# Designing a nanobody against ribonuclease P protein component 4

The target is ribonuclease P protein component 4 from unclassified Candidatus Micrarchaeota.

Target sequence: MKRGNQPGSDEIARGRVERLLELAVETYGRDPELAGKYVARARKIAQKHRFSISSKLYCKKCGVPRIPGRTVRVRIKSQTLLYTCLSCNNVKKYSYSSKKTKG

Starting nanobody, numbered sequentially like the target: QVQLQESGGGLVQPGGSLRLSCAASGFPPDLLSMGWFRQAPGKEREFVAASIADGFFTNYADSVKGRFTISTDNAKNTVYLQMNSLNSGDTAVYYCAAAPSWVGGTRRADDYDYWGQGTQVTVSS

In silico complex, binder last:
Amino acid sequence: MKRGNQPGSDEIARGRVERLLELAVETYGRDPELAGKYVARARKIAQKHRFSISSKLYCKKCGVPRIPGRTVRVRIKSQTLLYTCLSCNNVKKYSYSSKKTKG
Amino acid sequence: QVQLQESGGGLVQPGGSLRLSCAASGFPPDLLSMGWFRQAPGKEREFVAASIADGFFTNYADSVKGRFTISTDNAKNTVYLQMNSLNSGDTAVYYCAAAPSWVGGTRRADDYDYWGQGTQVTVSS
């Protein structure tokens, strides 16, 4: 599972994931299928290095990169962030904390 | 309308430390990208650090790597910049910046939609 999986190795892997997701966003307009393949590769790298990519960056259901206004709609409803994938209509919810400051 | 409020600037001796904070309030509901830029008199505003997706990615300018750390707290929409080993080259007004989306790199000022008023950091020699 780890071949000398050290902090430096994890940093390199995160850099590779970041570049693939950037490329996915840049590519989506011309070639959505290729953009999806970049996301899929990023996920395989993350899995190999035992970290999860934030689901705010791609749709876990259909694999498209999240691009507000194009592939995802983000709204607040009842203190909940709702990410709706415009490609597959899957909805992902996140807590939205807007409470008072704790003493 | 997003409002960004920086705090924590001030005067510090070379080698010292400061921690900047930036709290965001208002709409839009989620600020996927939050970062810091700085501007010294007579120079262009330059990138310092950014946090994407609640710190899933962090990026730093080469001039601050190893000395500065960007972080977020549990209460989302707040970002910190811990600045250690400060030198006179770090003297500048530091601006918090934010955007609801991440579209490629986050190192360019044009990638950010919202800006704070800035906080002065002065390293005393």

All structures and binding outcomes here come from computation rather than experiment.

## Mutant 1: W102→F, G104→R, R107→Y

Is this CDR3 trio an upgrade?

Prediction: Yes, an upgrade, and it becomes the incumbent, the design that subsequent mutants build on.

Binder G104 only grazes target E22, whereas arginine forms a salt bridge with target E26. F102 keeps the tryptophan's contacts with target L21 and E22 but loses target L57, and position 107 has no lasting contact either way. Positive charge plausibly suits this acidic helix, though no substitution is tested alone.

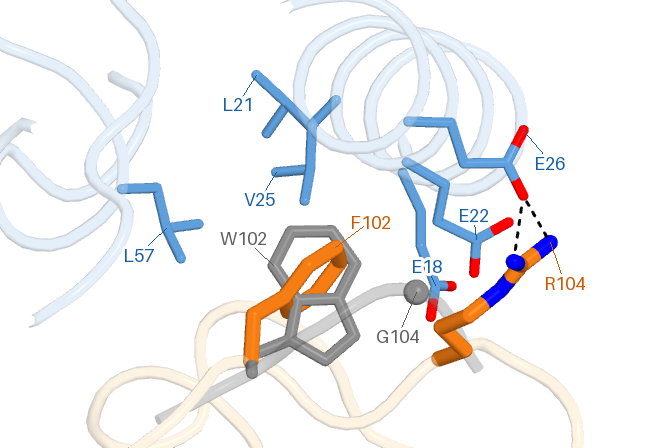
W102→F and G104→R near target L21, E22 and E26, with old side chains gray, new ones orange and target residues blue. Here and below, any dashes link polar atoms that lie close in one sampled model; the text goes by what most predictions agree on, which may be fewer bonds.

## Mutant 2: F57→L

Is the F57→L variant a stronger binder?

Prediction: Yes, stronger, and it is carried forward.

In CDR2, binder F57 lies against target V17, E18, L21 and L57. Leucine keeps only E18, and binder R104 also loses its packing against target E26. These losses do not explain the gain.

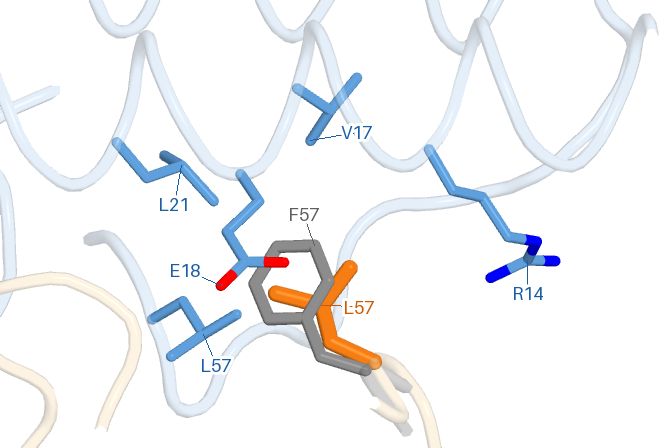
F57→L near target V17, E18, L21 and L57.

## Mutant 3: P100→L, S101→K, T106→R

Does this variant bind the target more tightly than the incumbent?

Prediction: No; binding is far weaker, and the incumbent stays.

Beforehand, binder S101 rests on target P68, P100 brushes it, and T106 has no stable partner. The mutant cannot be placed reliably, so its contacts are unknown. Losing proline may loosen CDR3, but any of the three could be responsible.

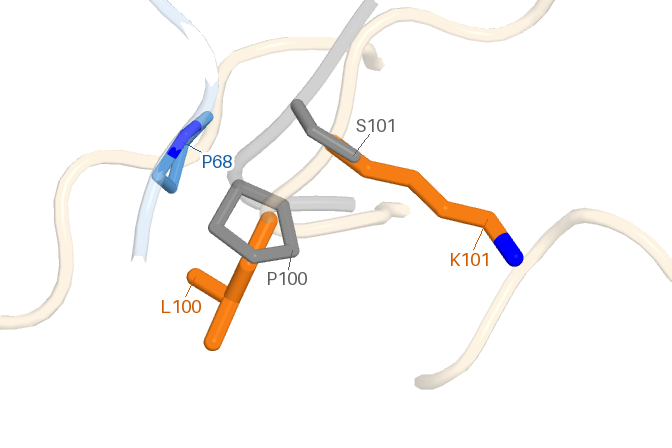
P100→L and S101→K near target P68.

## Mutant 4: D30→W

Should D30→W be avoided?

Prediction: Yes, binding drops sharply, so D30 stays.

This CDR1 aspartate forms a salt bridge with target K56, hydrogen-bonds to target Y83 and touches target L81. Tryptophan yields no trustworthy pose, perhaps because a bulky, neutral ring cannot replace those polar interactions.

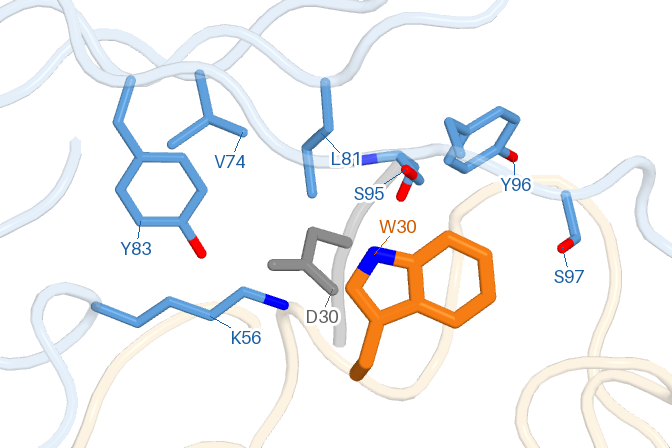
D30→W laid onto the earlier pose, near target K56, L81 and Y83.

## Mutant 5: D30→Y, F56→Y, R104→N, Y107→F

Is this combination an upgrade?

Prediction: No, a large downgrade, and it is discarded.

The binder gives up the charge at D30 and alters F56, which nestles against target V17, F51 through S54, and L57. Its R104 and Y107 have little or no contact at this stage. Without a dependable pose the cause is unresolved, although mutant 4 makes D30 a suspect.

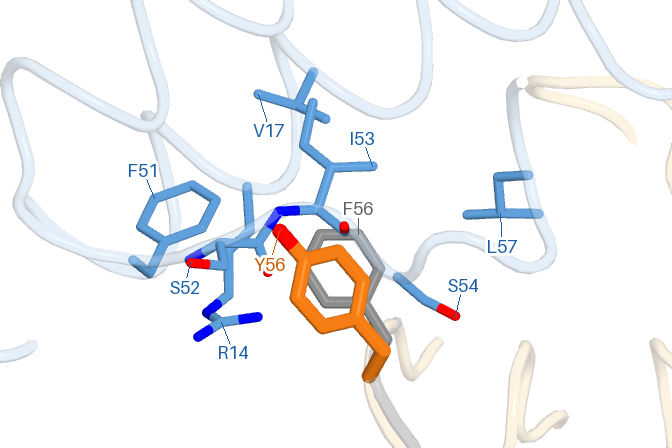
F56→Y laid onto the earlier pose, near target F51, I53 and L57.

## Mutant 6: S33→I

Is the S33→I variant a stronger binder?

Prediction: No, it's a much weaker binder, so S33 remains.

Neither side chain at this CDR1 position holds a target contact. Yet the binder shifts, losing contact between its F102 and target L57 and a backbone hydrogen bond from its G105 to target E22. The larger, branched isoleucine may disturb how the loops sit.

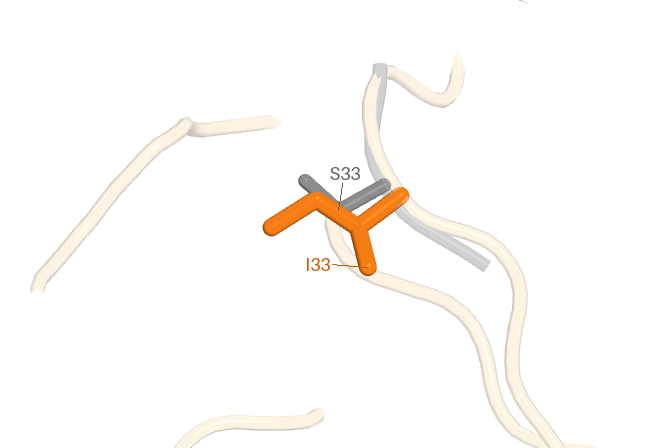
S33→I, with no target residue close enough to draw.

## Mutant 7: P29→Y, N59→L, P100→V, Y107→A

Does this variant bind more tightly than the incumbent?

Prediction: No; binding is far weaker, and none of these is kept.

Binder N59 hydrogen-bonds to target E18, which a leucine side chain cannot do. P29 skims target I76 and Y96, P100 skims target P68, and Y107 has no regular partner. The prolines may support loop shape, but the mutant's placement is too uncertain to tell.

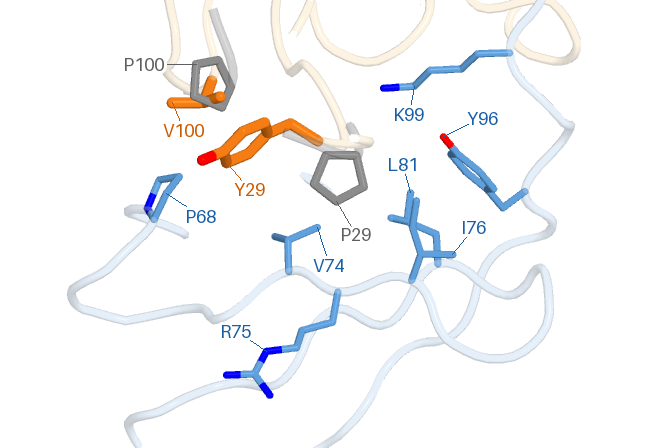
P29→Y and P100→V laid onto the earlier pose, near target P68, I76 and Y96.

## Mutant 8: S101→K, T106→R, A109→P, D111→F

Should this CDR3 set be avoided?

Prediction: No, it boosts binding and becomes the incumbent.

Binder R106 makes a salt bridge to target E18 that threonine lacked, and R104 again lies against target E26. K101 rests on target P68 as serine did, while positions 109 and 111 remain without stable contacts. The new bridge is a plausible contributor. Since K101 and R106 also appear in mutant 3, suspicion there now falls on P100→L.

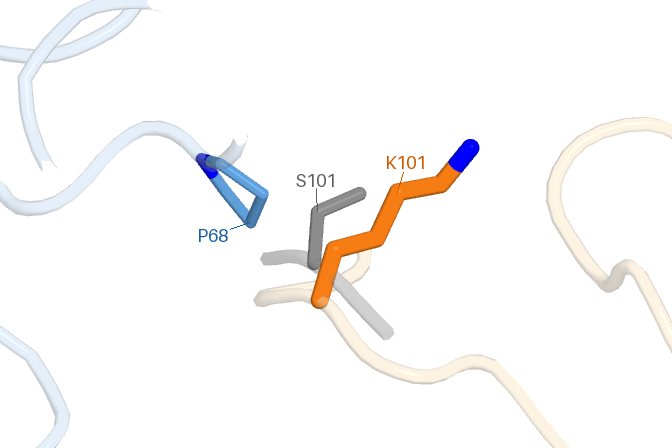
S101→K near target P68.

## Mutant 9: G105→L

Is G105→L an upgrade?

Prediction: No, more of a sidegrade, so glycine stays.

This CDR3 glycine only brushes target E22, and leucine finds no lasting partner. The added hydrophobic surface apparently goes unused.

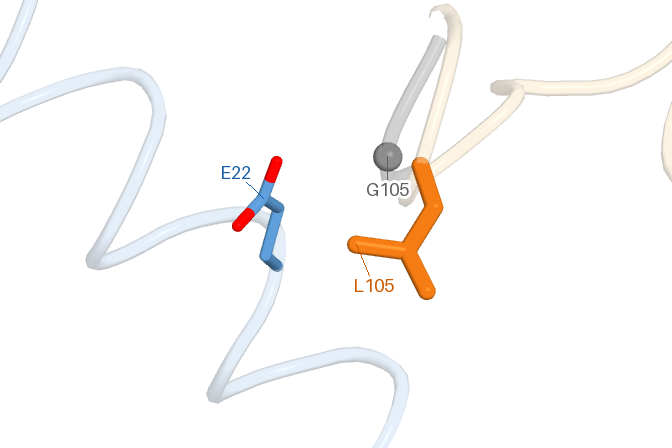
G105→L near target E22.

## Mutant 10: D30→G

Is the D30→G variant a stronger binder?

Prediction: No, it's far weaker and is set aside.

Glycine forfeits the salt bridge to target K56, the hydrogen bond to Y83 and the contact with L81, merely grazing target V74 and Y83. Binder N77 also loses its hydrogen bond to target Y96. Excess bulk is evidently not the only hazard at this position.

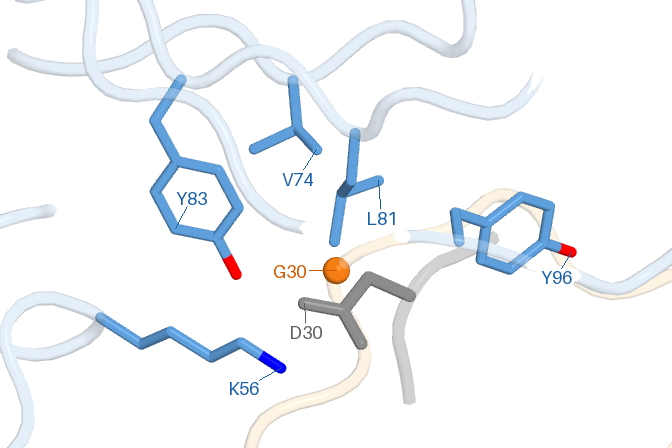
D30→G near target K56, V74 and Y83.

## Mutant 11: D30→T

Does the D30→T variant bind more tightly than the incumbent?

Prediction: No; binding is much weaker, and aspartate stays.

Threonine settles against target V74 but reproduces neither polar link to target K56 and Y83. A polar side chain of similar size seems insufficient, which points to the carboxylate itself.

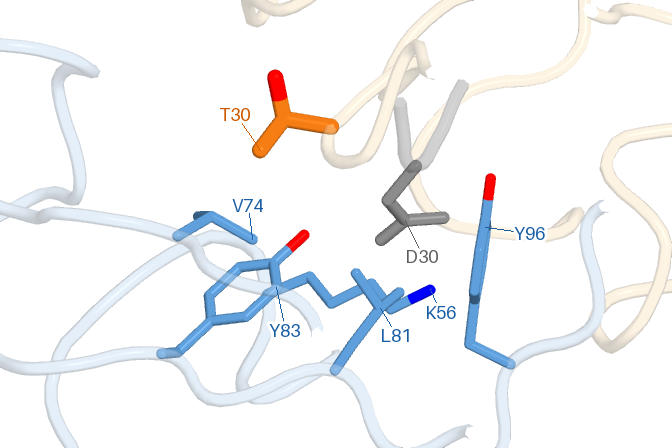
D30→T near target K56, V74 and Y83.

## Mutant 12: A53→S

Should A53→S be avoided?

Prediction: Yes, binding drops steeply, so alanine is retained.

In CDR2, binder A53 sits against target L57. Serine instead hydrogen-bonds to target S54, and the bond from binder N77 to target Y96 disappears. The new hydrogen bond may not repay the lost nonpolar contact and the cost of taking a hydroxyl out of water.

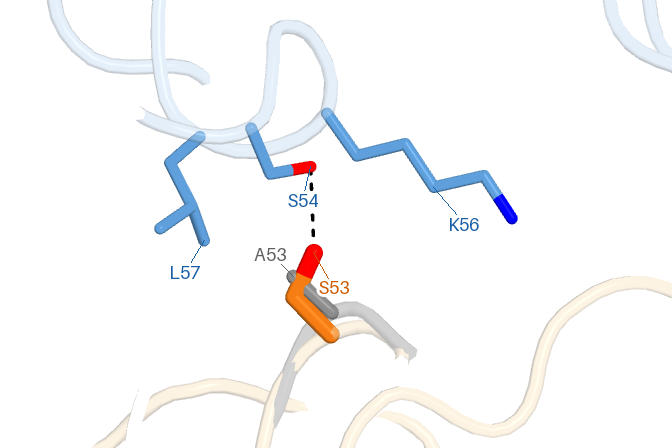
A53→S near target S54, K56 and L57.

## Mutant 13: F56→L

Is F56→L an upgrade?

Prediction: No, a major downgrade, and F56 stays.

Leucine at this CDR2 position keeps target V17 and F51 but trades I53, S54 and L57 for packing against R14 and E18. The binder moves, and its D30 and D54 both lose their salt bridges to target K56, although D54 gains a hydrogen bond to target S54. An aromatic ring may hold the binder where those bridges can form.

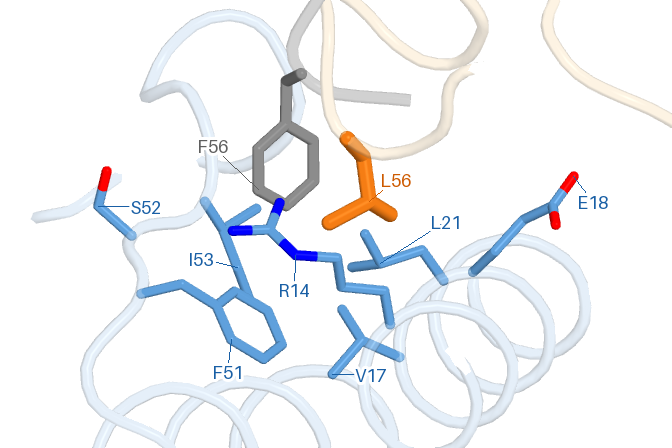
F56→L near target R14, V17, E18 and F51.

## Mutant 14: V103→G

Is the V103→G variant a stronger binder?

Prediction: Yes, stronger, making it the new incumbent.

Neither residue at this CDR3 position engages the target consistently. Elsewhere, binder F102 gains contact with target V25 and N59 hydrogen-bonds to target E18, while binder F56, N77 and R104 lose contacts with target V17, Y96 and E26, respectively. Glycine may let the loop settle more comfortably, though this mixed exchange offers no clear explanation.

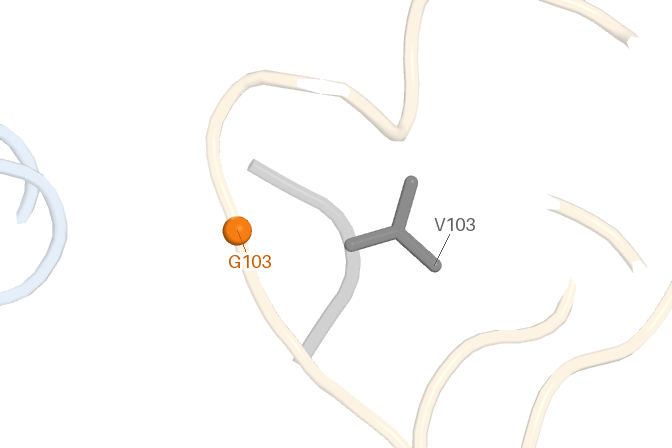
V103→G, with no target residue close enough to draw.

## Mutant 15: I52→T, L57→F, F102→Y, P109→A

Does this variant bind more tightly than the incumbent?

Prediction: No; binding is far weaker, and the set is dropped.

Binder F102 covers target L21, E22, V25 and L57, whereas tyrosine keeps only the last. Binder F57 adds target R14, V17 and L21, T52 loses a glancing contact with target L57, and position 109 stays unengaged. The bridge from binder D54 to target K56 also breaks. Tyrosine's hydroxyl may suit the partly hydrophobic patch poorly, but its effect is not isolated.

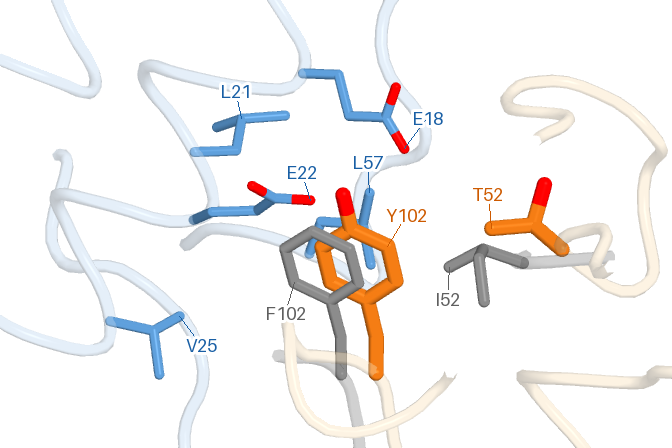
F102→Y and I52→T near target L21, E22, V25 and L57.

## Mutant 16: K101→F

Should K101→F be avoided?

Prediction: Not necessarily; it's neutral, and the incumbent keeps lysine.

Both side chains lean on target P68 from CDR3, as serine did earlier. This contact appears not to need a positive charge.

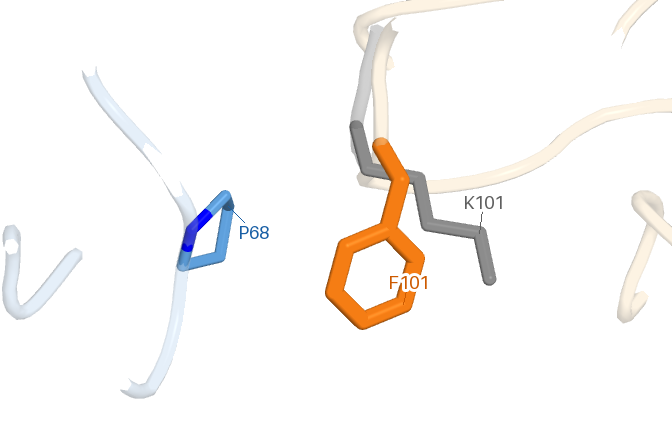
K101→F near target P68.

## Mutant 17: D30→M

Is D30→M an upgrade?

Prediction: No, a severe downgrade, so D30 remains.

In a shifted pose, methionine lies against target P68, V72, V74 and Y83, without aspartate's salt bridge to K56 or hydrogen bond to Y83. Other contacts rearrange, and binder N59 loses its hydrogen bond to target E18. Hydrophobic packing seems a poor substitute for the carboxylate.

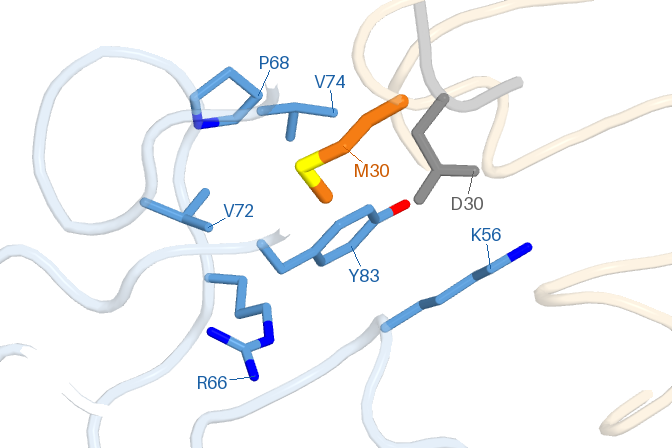
D30→M near target K56, P68, V74 and Y83, with the old binder laid onto the new pose.

## Mutant 18: R106→N

Is the R106→N variant a stronger binder?

Prediction: No, it's a much weaker binder, and arginine stays.

In the incumbent's CDR3, R106 forms salt bridges with target E18 and E22. The shorter, neutral asparagine scarcely reaches E18, and binder P28 and K101 lose contacts with target Y96 and P68. This single substitution suggests that reach and positive charge matter here.

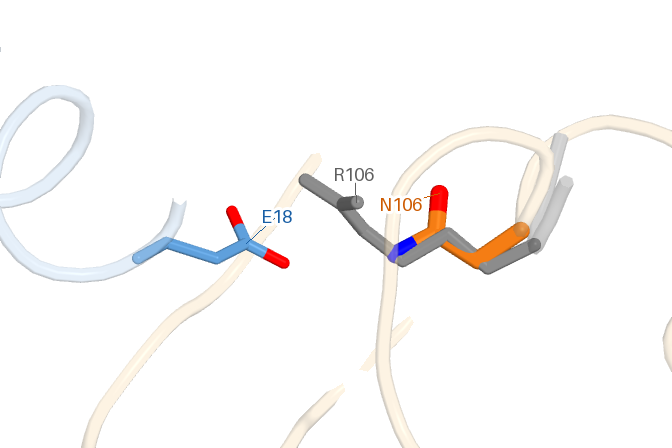
R106→N near target E18, with the old binder laid onto the new pose.

## Mutant 19: F56→Y

Does the F56→Y variant bind more tightly than the incumbent?

Prediction: No, binding is essentially unchanged, so F56 is kept.

Tyrosine preserves contact with target I53, S54 and L57 but loses F51, while binder R104 regains packing against target E26. Compared with leucine, this supports a need for an aromatic ring. It also makes F56→Y an unlikely main cause of the drop in mutant 5.

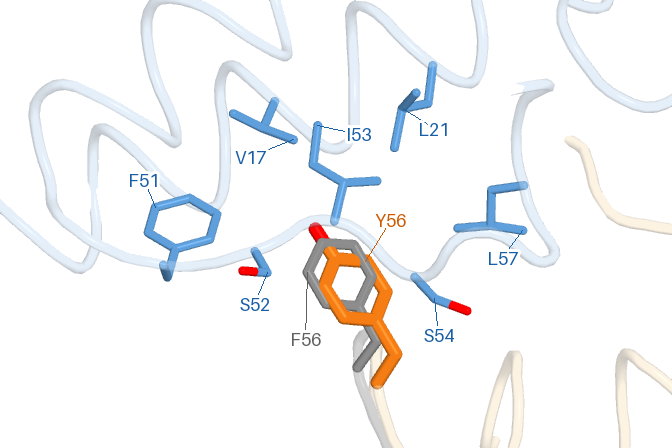
F56→Y near target F51, I53, S54 and L57.

## The resulting design

The best design is mutant 14, which carries F57→L, S101→K, W102→F, V103→G, G104→R, T106→R, R107→Y, A109→P and D111→F. It is predicted to bind far better than the starting nanobody, with a confidently modelled interface.

Final sequence: QVQLQESGGGLVQPGGSLRLSCAASGFPPDLLSMGWFRQAPGKEREFVAASIADGFLTNYADSVKGRFTISTDNAKNTVYLQMNSLNSGDTAVYYCAAAPKFGRGRYRPDFYDYWGQGTQVTVSS

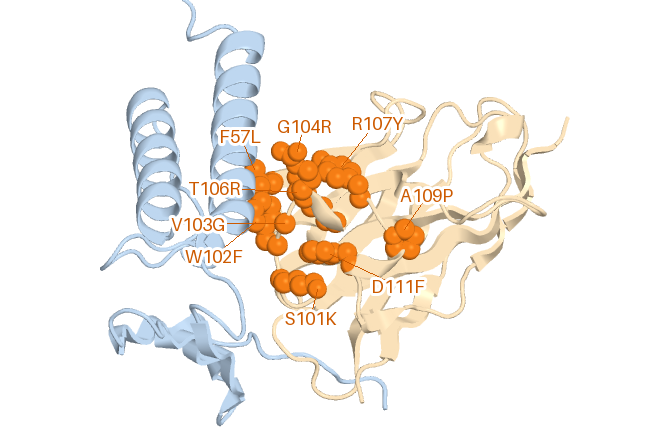
The whole final complex, with the target pale blue, the binder pale orange and side chains that differ from the start as orange spheres.

## What this target wants from a binder

The predictions favor matching charges in two regions. Target K56 pairs with binder D30 and D54, and D30 also hydrogen-bonds to target Y83; every replacement tried for D30 fares much worse. Along the target's acidic helix, arginines are favored, with binder R106 bridging E18 and E22 and binder R104 bridging E22 and E26. Of these arginines, only R106 is tested alone. Binder N59 and Y107 add hydrogen bonds to target E18.

For packing, the predictions favor phenylalanine or tyrosine at binder position 56, against target I53, S54 and L57. They prefer alanine to serine at binder position 53 and leucine to phenylalanine at 57. The best design also places F102 over target L21 and V25, with a flexible glycine next to it. Binder positions 101 and 105 tolerate the alternatives tried singly.

The predictions argue against removing the charge of binder D30 or R106, losing the ring at 56, or putting isoleucine at 33. More tentatively, they discourage replacing P100, which changes only alongside other residues. Above all, they favor keeping the salt bridges and aromatic packing intact over trading them for new contacts.